Mutations in an antibody Fv against a Burkholderiaceae phage tail protein

The target is a phage tail protein from Burkholderiaceae: MRAQATGKRLAVKDRVPIAVDPPPPTRAELANAKRAQRDAALKATDWLVSRHQDEQLLGDGTTLTADQFATLLRYRQSLREASDLPGWPNAELPSPPPFAGAQPVATV

The starting Fv, numbered sequentially along each chain: VH: EVQLQESGPSLVKPSQTLSLTCSVTGDSITSGYWNWIRKFPGNKLEYMGYISFDGSTWYNPSLESRISITRDTSKNQYYLQLNSVTTEDTATYFCARMSFGSIIDYWGQGTTLTVSS VL: QAVVTQESALTTSPGETVTLTCRSSTGADADDFGANWVQEKPDHLFTGLIGGKGNRAPGVPARFSGSLIGDKAALTITGAQTEDEAIYFCALQVDGVLVFGGGTKLTVL

Computed backbone of the complex, before any changes:
């Protein structure tokens, strides 16, 4: 017997099964989901850091300007510190810079 | 050196909107988190909210229906608006930076605002 | 409606070690939580001391340290100095809201 298609779980009322809403997530569960989002956002931008460092070593110019790269590093640091902000874990994570958010993610 | 300076009126009438400016030098408000904190008579502090480097905001739920924090990055300033004030909003208002390590390290000198008819 | 409790006043002497404590009314600790500690000197001169991960702010002397002791956040001043006389506020994150304590007046005689 499954109630998983609707996100509900089974309970019994007056000896008859009924579907009920699941309990709200605990603070710990919300925090774990938010950490997963943070880790994914960091991973999604790792290649930009690696590319910039490779380009610097090659010496043929960089795709990101120095200011853009500093902005990227500050964004990534803000992700690392998100759990220390007021509003954690309910508050939204910082948004990526426009040049970091252009990477298509849904087609993988 | 990072410096923050509050400015705005010192007197506001009940039911009006309180509006304050924080001018920041020595750092960019497009980096880090920029806060408003107030101190009531009797030495009670209340954290009001922030505006982040990307312009997103968070507000203390106790104020959420009345507070708005905005910014102008070209002026390196951020702003507090608090609607429908009462005499209970009489306080000294501070802007402050939340830095690396989630430290509220640099504070303005504060501006005292009285709500009185 | 969380309340953060601090000692109202403490007295110490130069060279002594003093510990200030900070506790939420719900008893919740160790979430993703660290305590902020700030110092207020006369004329609303606020300076951040300790951040959520126990880091000292730039320029804060090493005699200031933050820790967790059971369900309390603590600020320890090892070898207190006369200039440490001030009001010390802590802030704890309770259910996602940053809540300040009532402040501890530290007197150094």

All structures and changes in binding described here are computed predictions, and none has been checked by measurement.

Step 1. The starting Fv, the first template, receives tryptophan in place of heavy-chain Ser31, a CDR-H1 residue that only grazes target Arg74. Predicted binding is about the same, and serine stays. The indole rests against Arg74, but heavy-chain Met98 loses its contact with target Pro86, so gain and loss may cancel.

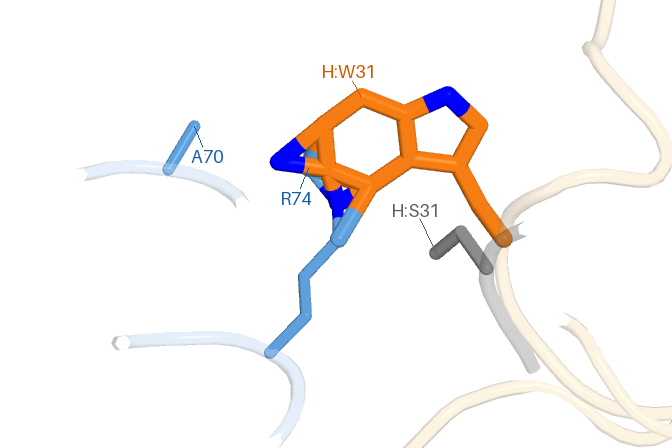
Tryptophan (orange) in place of heavy-chain Ser31 (gray), with target Ala70 and Arg74 in blue. In every panel, a dashed line is a polar contact in that particular model; the discussion ignores those that don't recur across predictions.

Step 2. Threonine goes in place of light-chain Lys53, which forms a salt bridge from CDR-L2 to target Asp84. The mutation is predicted to weaken binding and is dropped. No reliable structure emerges, but a short, neutral side chain presumably cannot replace the charge pair.

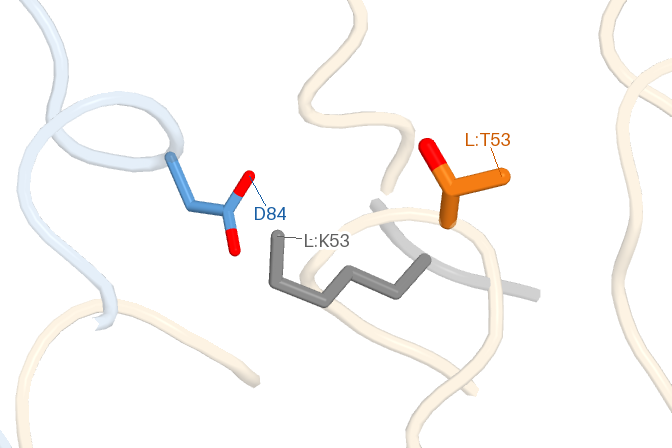
Threonine in place of light-chain Lys53, with target Asp84.

Step 3. Two heavy-chain mutations come together: leucine in place of Tyr33 in CDR-H1 and methionine in place of Tyr50 in CDR-H2. The tyrosines lie against target Leu85 and Pro86, respectively. The pair ranks worse than the template and is set aside. The binding geometry is uncertain; losing flat rings beside this target loop may be costly, though neither mutation can be blamed individually.

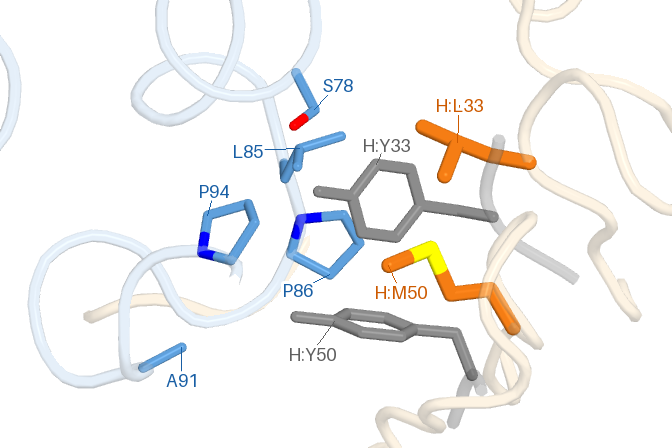
Leucine and methionine in place of heavy-chain Tyr33 and Tyr50, with target residues including Leu85 and Pro86.

Step 4. Tyrosine is tried in place of heavy-chain Trp58, a CDR-H2 residue covering target Pro86, Gly87 and Ala91. The ranking hardly moves, so tryptophan remains. Tyrosine loses Ala91 but still covers Pro86 and Gly87, suggesting that a smaller aromatic ring supplies the packing that matters.

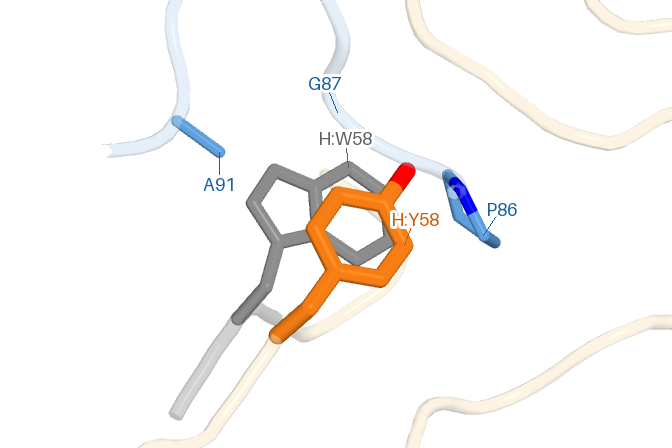
Tyrosine in place of heavy-chain Trp58, with target Pro86, Gly87 and Ala91.

Step 5. Arginine goes in place of heavy-chain Tyr50, whose ring meets target Pro86. The modelled interface improves, and this variant becomes the template. Arginine lies along target Leu85 and Pro86 and hydrogen-bonds to the Pro86 backbone. Its long stem seems to preserve the packing while its tip adds a donor for an exposed carbonyl.

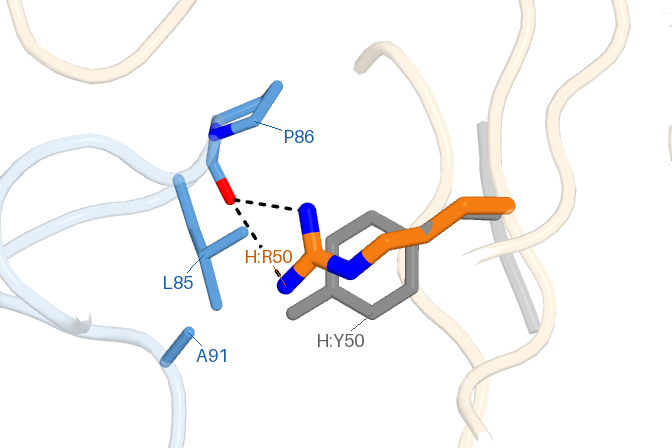
Arginine in place of heavy-chain Tyr50, with target Leu85, Pro86 and Ala91.

Step 6. CDR-H2 takes asparagine in place of heavy-chain Asp54, which in this template only brushes target Pro94 and Ser95. With no clear change in predicted binding, the mutation is left out. Asparagine is equally peripheral, so the charge probably matters little. Elsewhere, heavy-chain Phe100 gains contact with target Glu81, and heavy-chain Ser102 loses its packing against target Asp84.

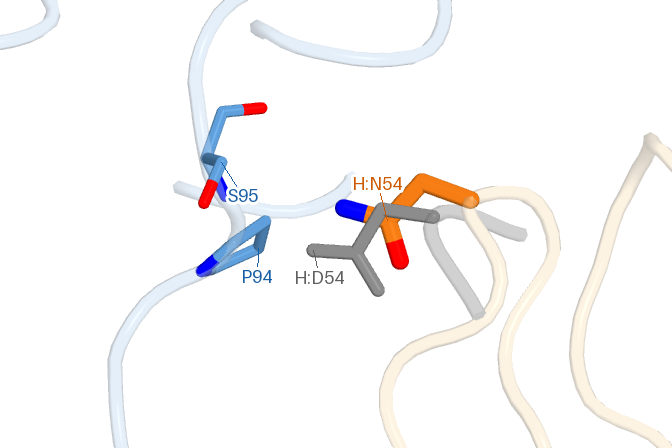
Asparagine in place of heavy-chain Asp54, with target Pro94 and Ser95.

Step 7. Isoleucine is tried in place of heavy-chain Trp58, which sits over target Pro86 and Gly87. The variant ranks far worse and is discarded. Its contacts cannot be modelled with confidence. Since tyrosine is tolerated here, the likely requirement is a broad aromatic face, which a branched aliphatic side chain lacks.

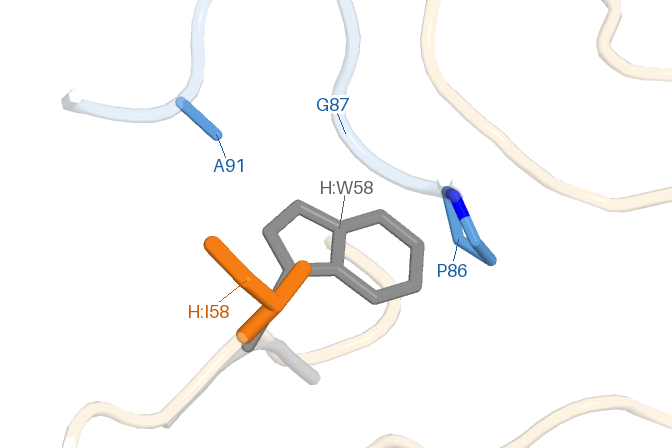
Isoleucine in place of heavy-chain Trp58, with target Pro86, Gly87 and Ala91.

Step 8. Serine goes in place of light-chain Gly34, a CDR-L1 residue with no consistent target contact. This is predicted to stabilize the complex and is carried forward. Serine itself only skims target Asp84, but nearby light-chain Asp32 gains a hydrogen bond to target Trp88. The benefit may be indirect, since replacing a flexible glycine can steady a loop.

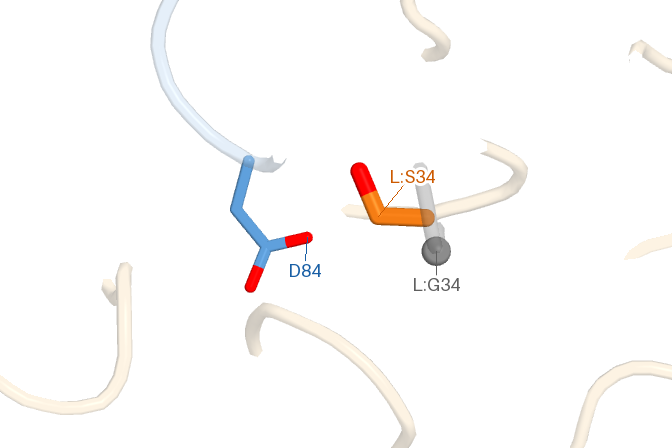
Serine in place of light-chain Gly34, with target Asp84.

Step 9. Tyrosine returns in place of heavy-chain Arg50, which touches target Pro86 and hydrogen-bonds to its backbone. The two versions perform alike in silico, and the template keeps arginine. Tyrosine retains the packing without the hydrogen bond. Arginine's advantage in step 5 therefore appears to depend on context, and its bond seems dispensable with light-chain Ser34 present.

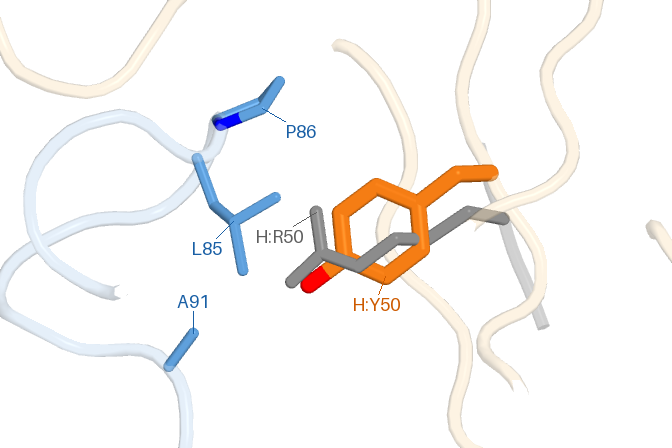
Tyrosine in place of heavy-chain Arg50, with target Leu85, Pro86 and Ala91.

Step 10. CDR-L1 receives phenylalanine in place of light-chain Asp29, a salt-bridge partner of target Arg27. The modelled interface deteriorates, so aspartate stays. Phenylalanine finds no lasting partner. Heavy-chain Met98 gains contact with target Pro86, and light-chain Ser34 packs against target Asp84 and bonds to its backbone, but these gains apparently do not repay the lost charge pair.

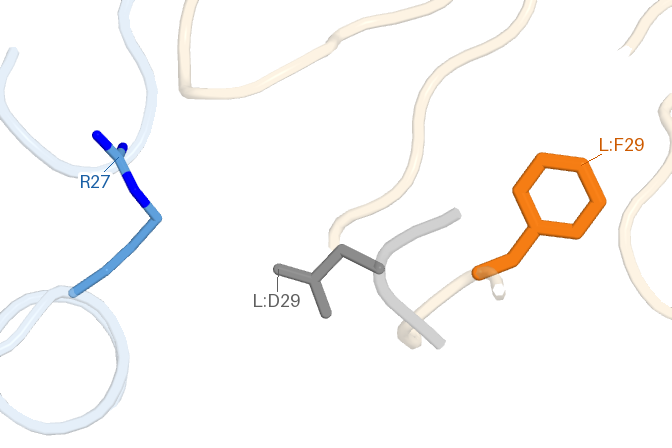
Phenylalanine in place of light-chain Asp29, with target Arg27.

Step 11. Tyrosine in place of heavy-chain Trp58 is combined with glycine in place of light-chain Gln93 in CDR-L3. The tryptophan covers target Pro86 and Gly87, while the glutamine hydrogen-bonds to the backbone of target Asp84 and Leu85. The combination underperforms in silico and is dropped. Tyrosine keeps both contacts, whereas glycine holds none. Despite some new contacts elsewhere, light-chain Asp32 loses its links to target Arg35 and Trp88, and heavy-chain Ser102 its hydrogen bond to target Asp84. Step 4 points to glycine as the likelier cause, although on an earlier template.

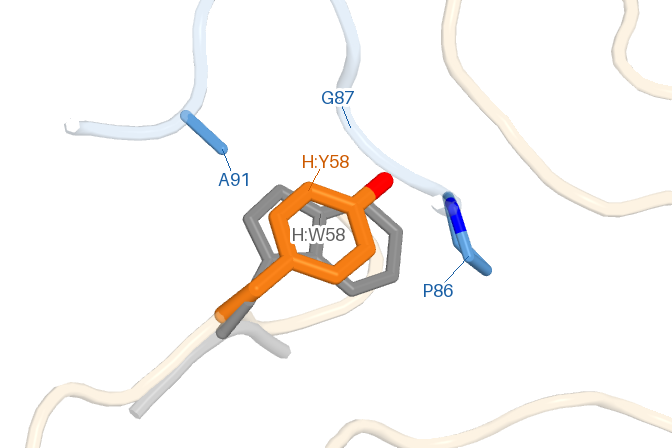
Tyrosine in place of heavy-chain Trp58, with target Pro86, Gly87 and Ala91.

Step 12. Tryptophan goes in place of heavy-chain Phe53, which reaches from CDR-H2 to target Ser78 and Pro94. It ranks about level with the template and is not adopted. The indole contacts target Tyr75 and Ser78, hydrogen-bonding to the latter, but leaves Pro94. Hydrogen bonds from heavy-chain Asp54 and Ser102 to target Ser95 and Asp84, respectively, also disappear, plausibly making an even trade.

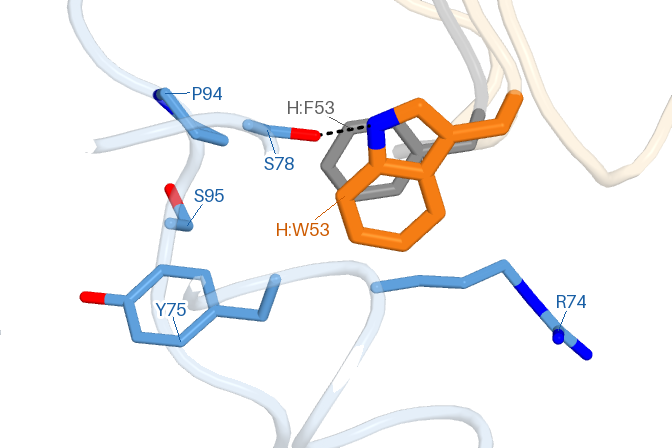
Tryptophan in place of heavy-chain Phe53, with target residues including Tyr75, Ser78 and Pro94.

Step 13. Proline is tried in place of light-chain Asp95, a CDR-L3 residue in marginal contact with target Arg27. Predicted binding is essentially unchanged, and the template stands. Proline is just as marginal. The backbone hydrogen bond between light-chain Gly96 and target Gly87 is lost, perhaps offset by new packing of heavy-chain Met98 against target Pro86 and light-chain Ser34 against target Asp84.

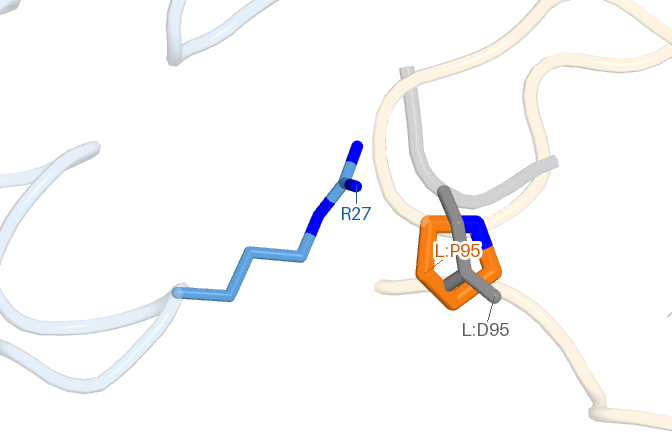
Proline in place of light-chain Asp95, with target Arg27.

Step 14. Asparagine in place of heavy-chain Ser99 in CDR-H3 accompanies leucine in place of light-chain Gln93. The serine scarcely reaches target Glu81, and the glutamine bonds to the backbone of target Asp84 and Leu85. Together the mutations are predicted to strengthen binding, and both enter the template. Asparagine makes no persistent contact, while leucine nestles against target Asp84, Leu85 and Pro86. Light-chain Ser34 also gains packing against target Asp84, and light-chain Asp95 a salt bridge to target Arg27. Nonpolar packing may more than replace glutamine's hydrogen bonds, but neither mutation is tested alone.

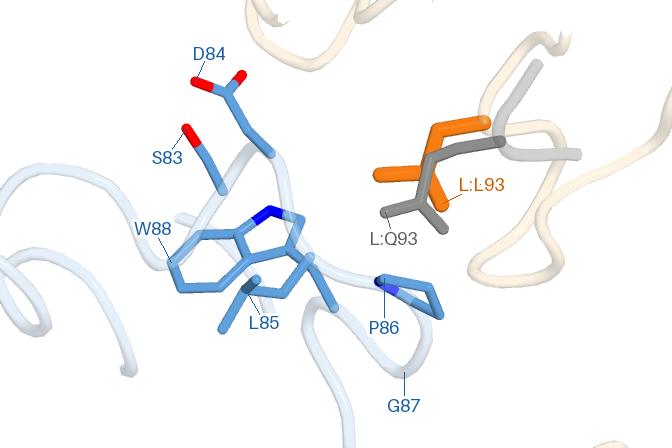
Leucine in place of light-chain Gln93, with target residues Ser83 through Trp88.

Step 15. Glycine goes in place of heavy-chain Ser102 in CDR-H3, and asparagine in place of light-chain Asp95. The serine hydrogen-bonds to target Glu81 and Asp84 and rests against the latter; the aspartate holds target Arg27 through a salt bridge and its own backbone. The pair is predicted to destabilize the complex and is not kept. Glycine loses the serine's contacts, while asparagine touches Arg27 and keeps the backbone bond without the salt bridge. Either loss could contribute.

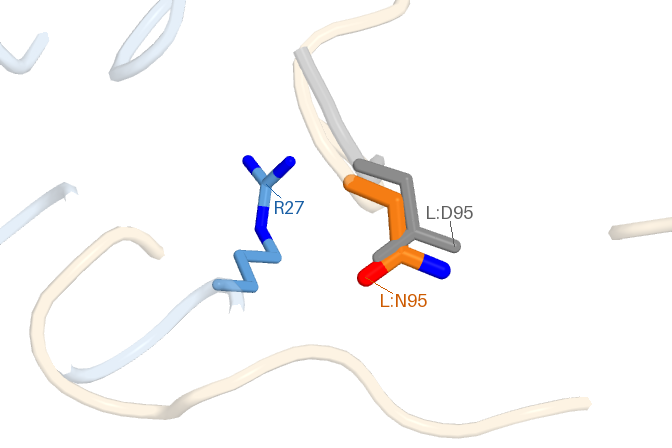
Asparagine in place of light-chain Asp95, with target Arg27.

Step 16. Histidine goes in place of heavy-chain Ser102, the partner of target Glu81 and Asp84, and isoleucine in place of light-chain Asp95, the partner of target Arg27. This variant ranks worse, leaving the template unchanged. Histidine bonds to the Glu81 backbone and lies against target Glu81, Asp84 and Leu85, while isoleucine merely leans on Arg27. Heavy-chain Phe100 loses its packing against target Gln77, and light-chain Asp32 its salt bridge to target Arg35. Bulk seems a poor substitute for matched polar contacts, though the two effects cannot be separated.

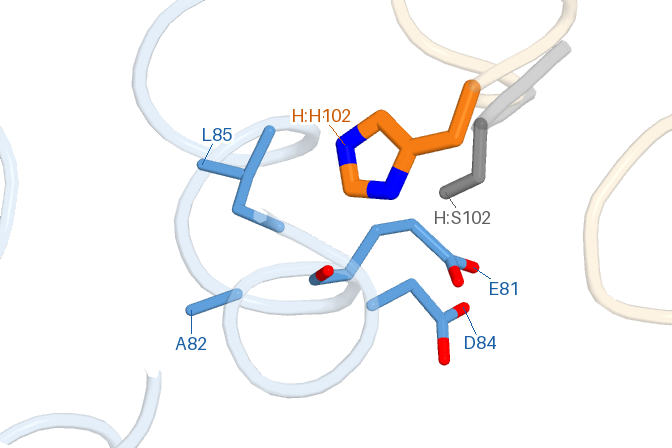
Histidine in place of heavy-chain Ser102, with target Glu81, Ala82, Asp84 and Leu85.

Step 17. Glycine alone is put in place of heavy-chain Ser102, which hydrogen-bonds to target Glu81 and Asp84. It underperforms in silico, and serine is retained. Glycine again has no stable contact, which suggests that the small hydroxyl suits these two carboxylates and that its removal could account for at least part of the result in step 15.

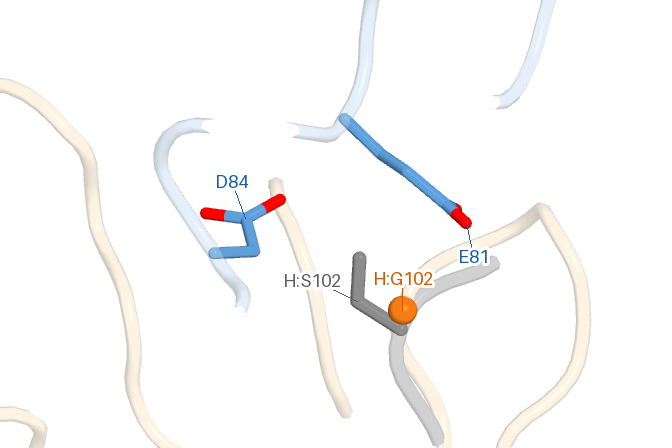
Glycine in place of heavy-chain Ser102, with target Glu81 and Asp84.

The best design overall is the template from step 14: VH: EVQLQESGPSLVKPSQTLSLTCSVTGDSITSGYWNWIRKFPGNKLEYMGRISFDGSTWYNPSLESRISITRDTSKNQYYLQLNSVTTEDTATYFCARMNFGSIIDYWGQGTTLTVSS VL: QAVVTQESALTTSPGETVTLTCRSSTGADADDFSANWVQEKPDHLFTGLIGGKGNRAPGVPARFSGSLIGDKAALTITGAQTEDEAIYFCALLVDGVLVFGGGTKLTVL

It carries heavy-chain Arg50 and Asn99 with light-chain Ser34 and Leu93. It ranks far better than the starting Fv, and its interface is predicted with moderate confidence.

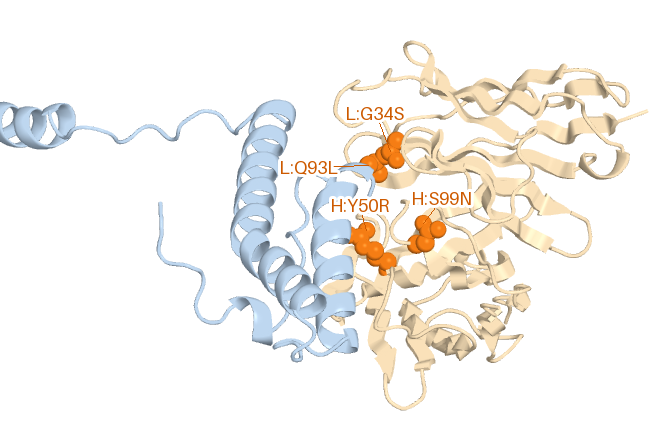
The final complex, with the target in pale blue, the Fv in pale orange and side chains that differ from the start as orange spheres.

The predictions favor a binder that closely covers the target's Leu85–Gly87 loop, using heavy-chain Tyr33 and Tyr47, arginine or tyrosine at heavy-chain 50, and an aromatic ring at heavy-chain 58. Light-chain Leu98 and Leu93 complete this packing, the latter favored in company with heavy-chain Asn99. Heavy-chain Phe53 and Phe100 cover the neighboring helix around target Ser78.

Around that core, the models prefer complementary polar groups: heavy-chain Ser102 for target Glu81 and Asp84, light-chain Ser34 and Lys53 beside target Asp84, and light-chain aspartates at 29, 32 and 95 toward target Arg27 and Arg35. They disfavor isoleucine at heavy-chain 58 most strongly, and also argue against removing the charge at light-chain 29 or 53, stripping heavy-chain 102 to glycine, or replacing the rings at heavy-chain 33 and 50 together with aliphatic side chains. Enlarging heavy-chain 31 or 53 to tryptophan brings no predicted gain.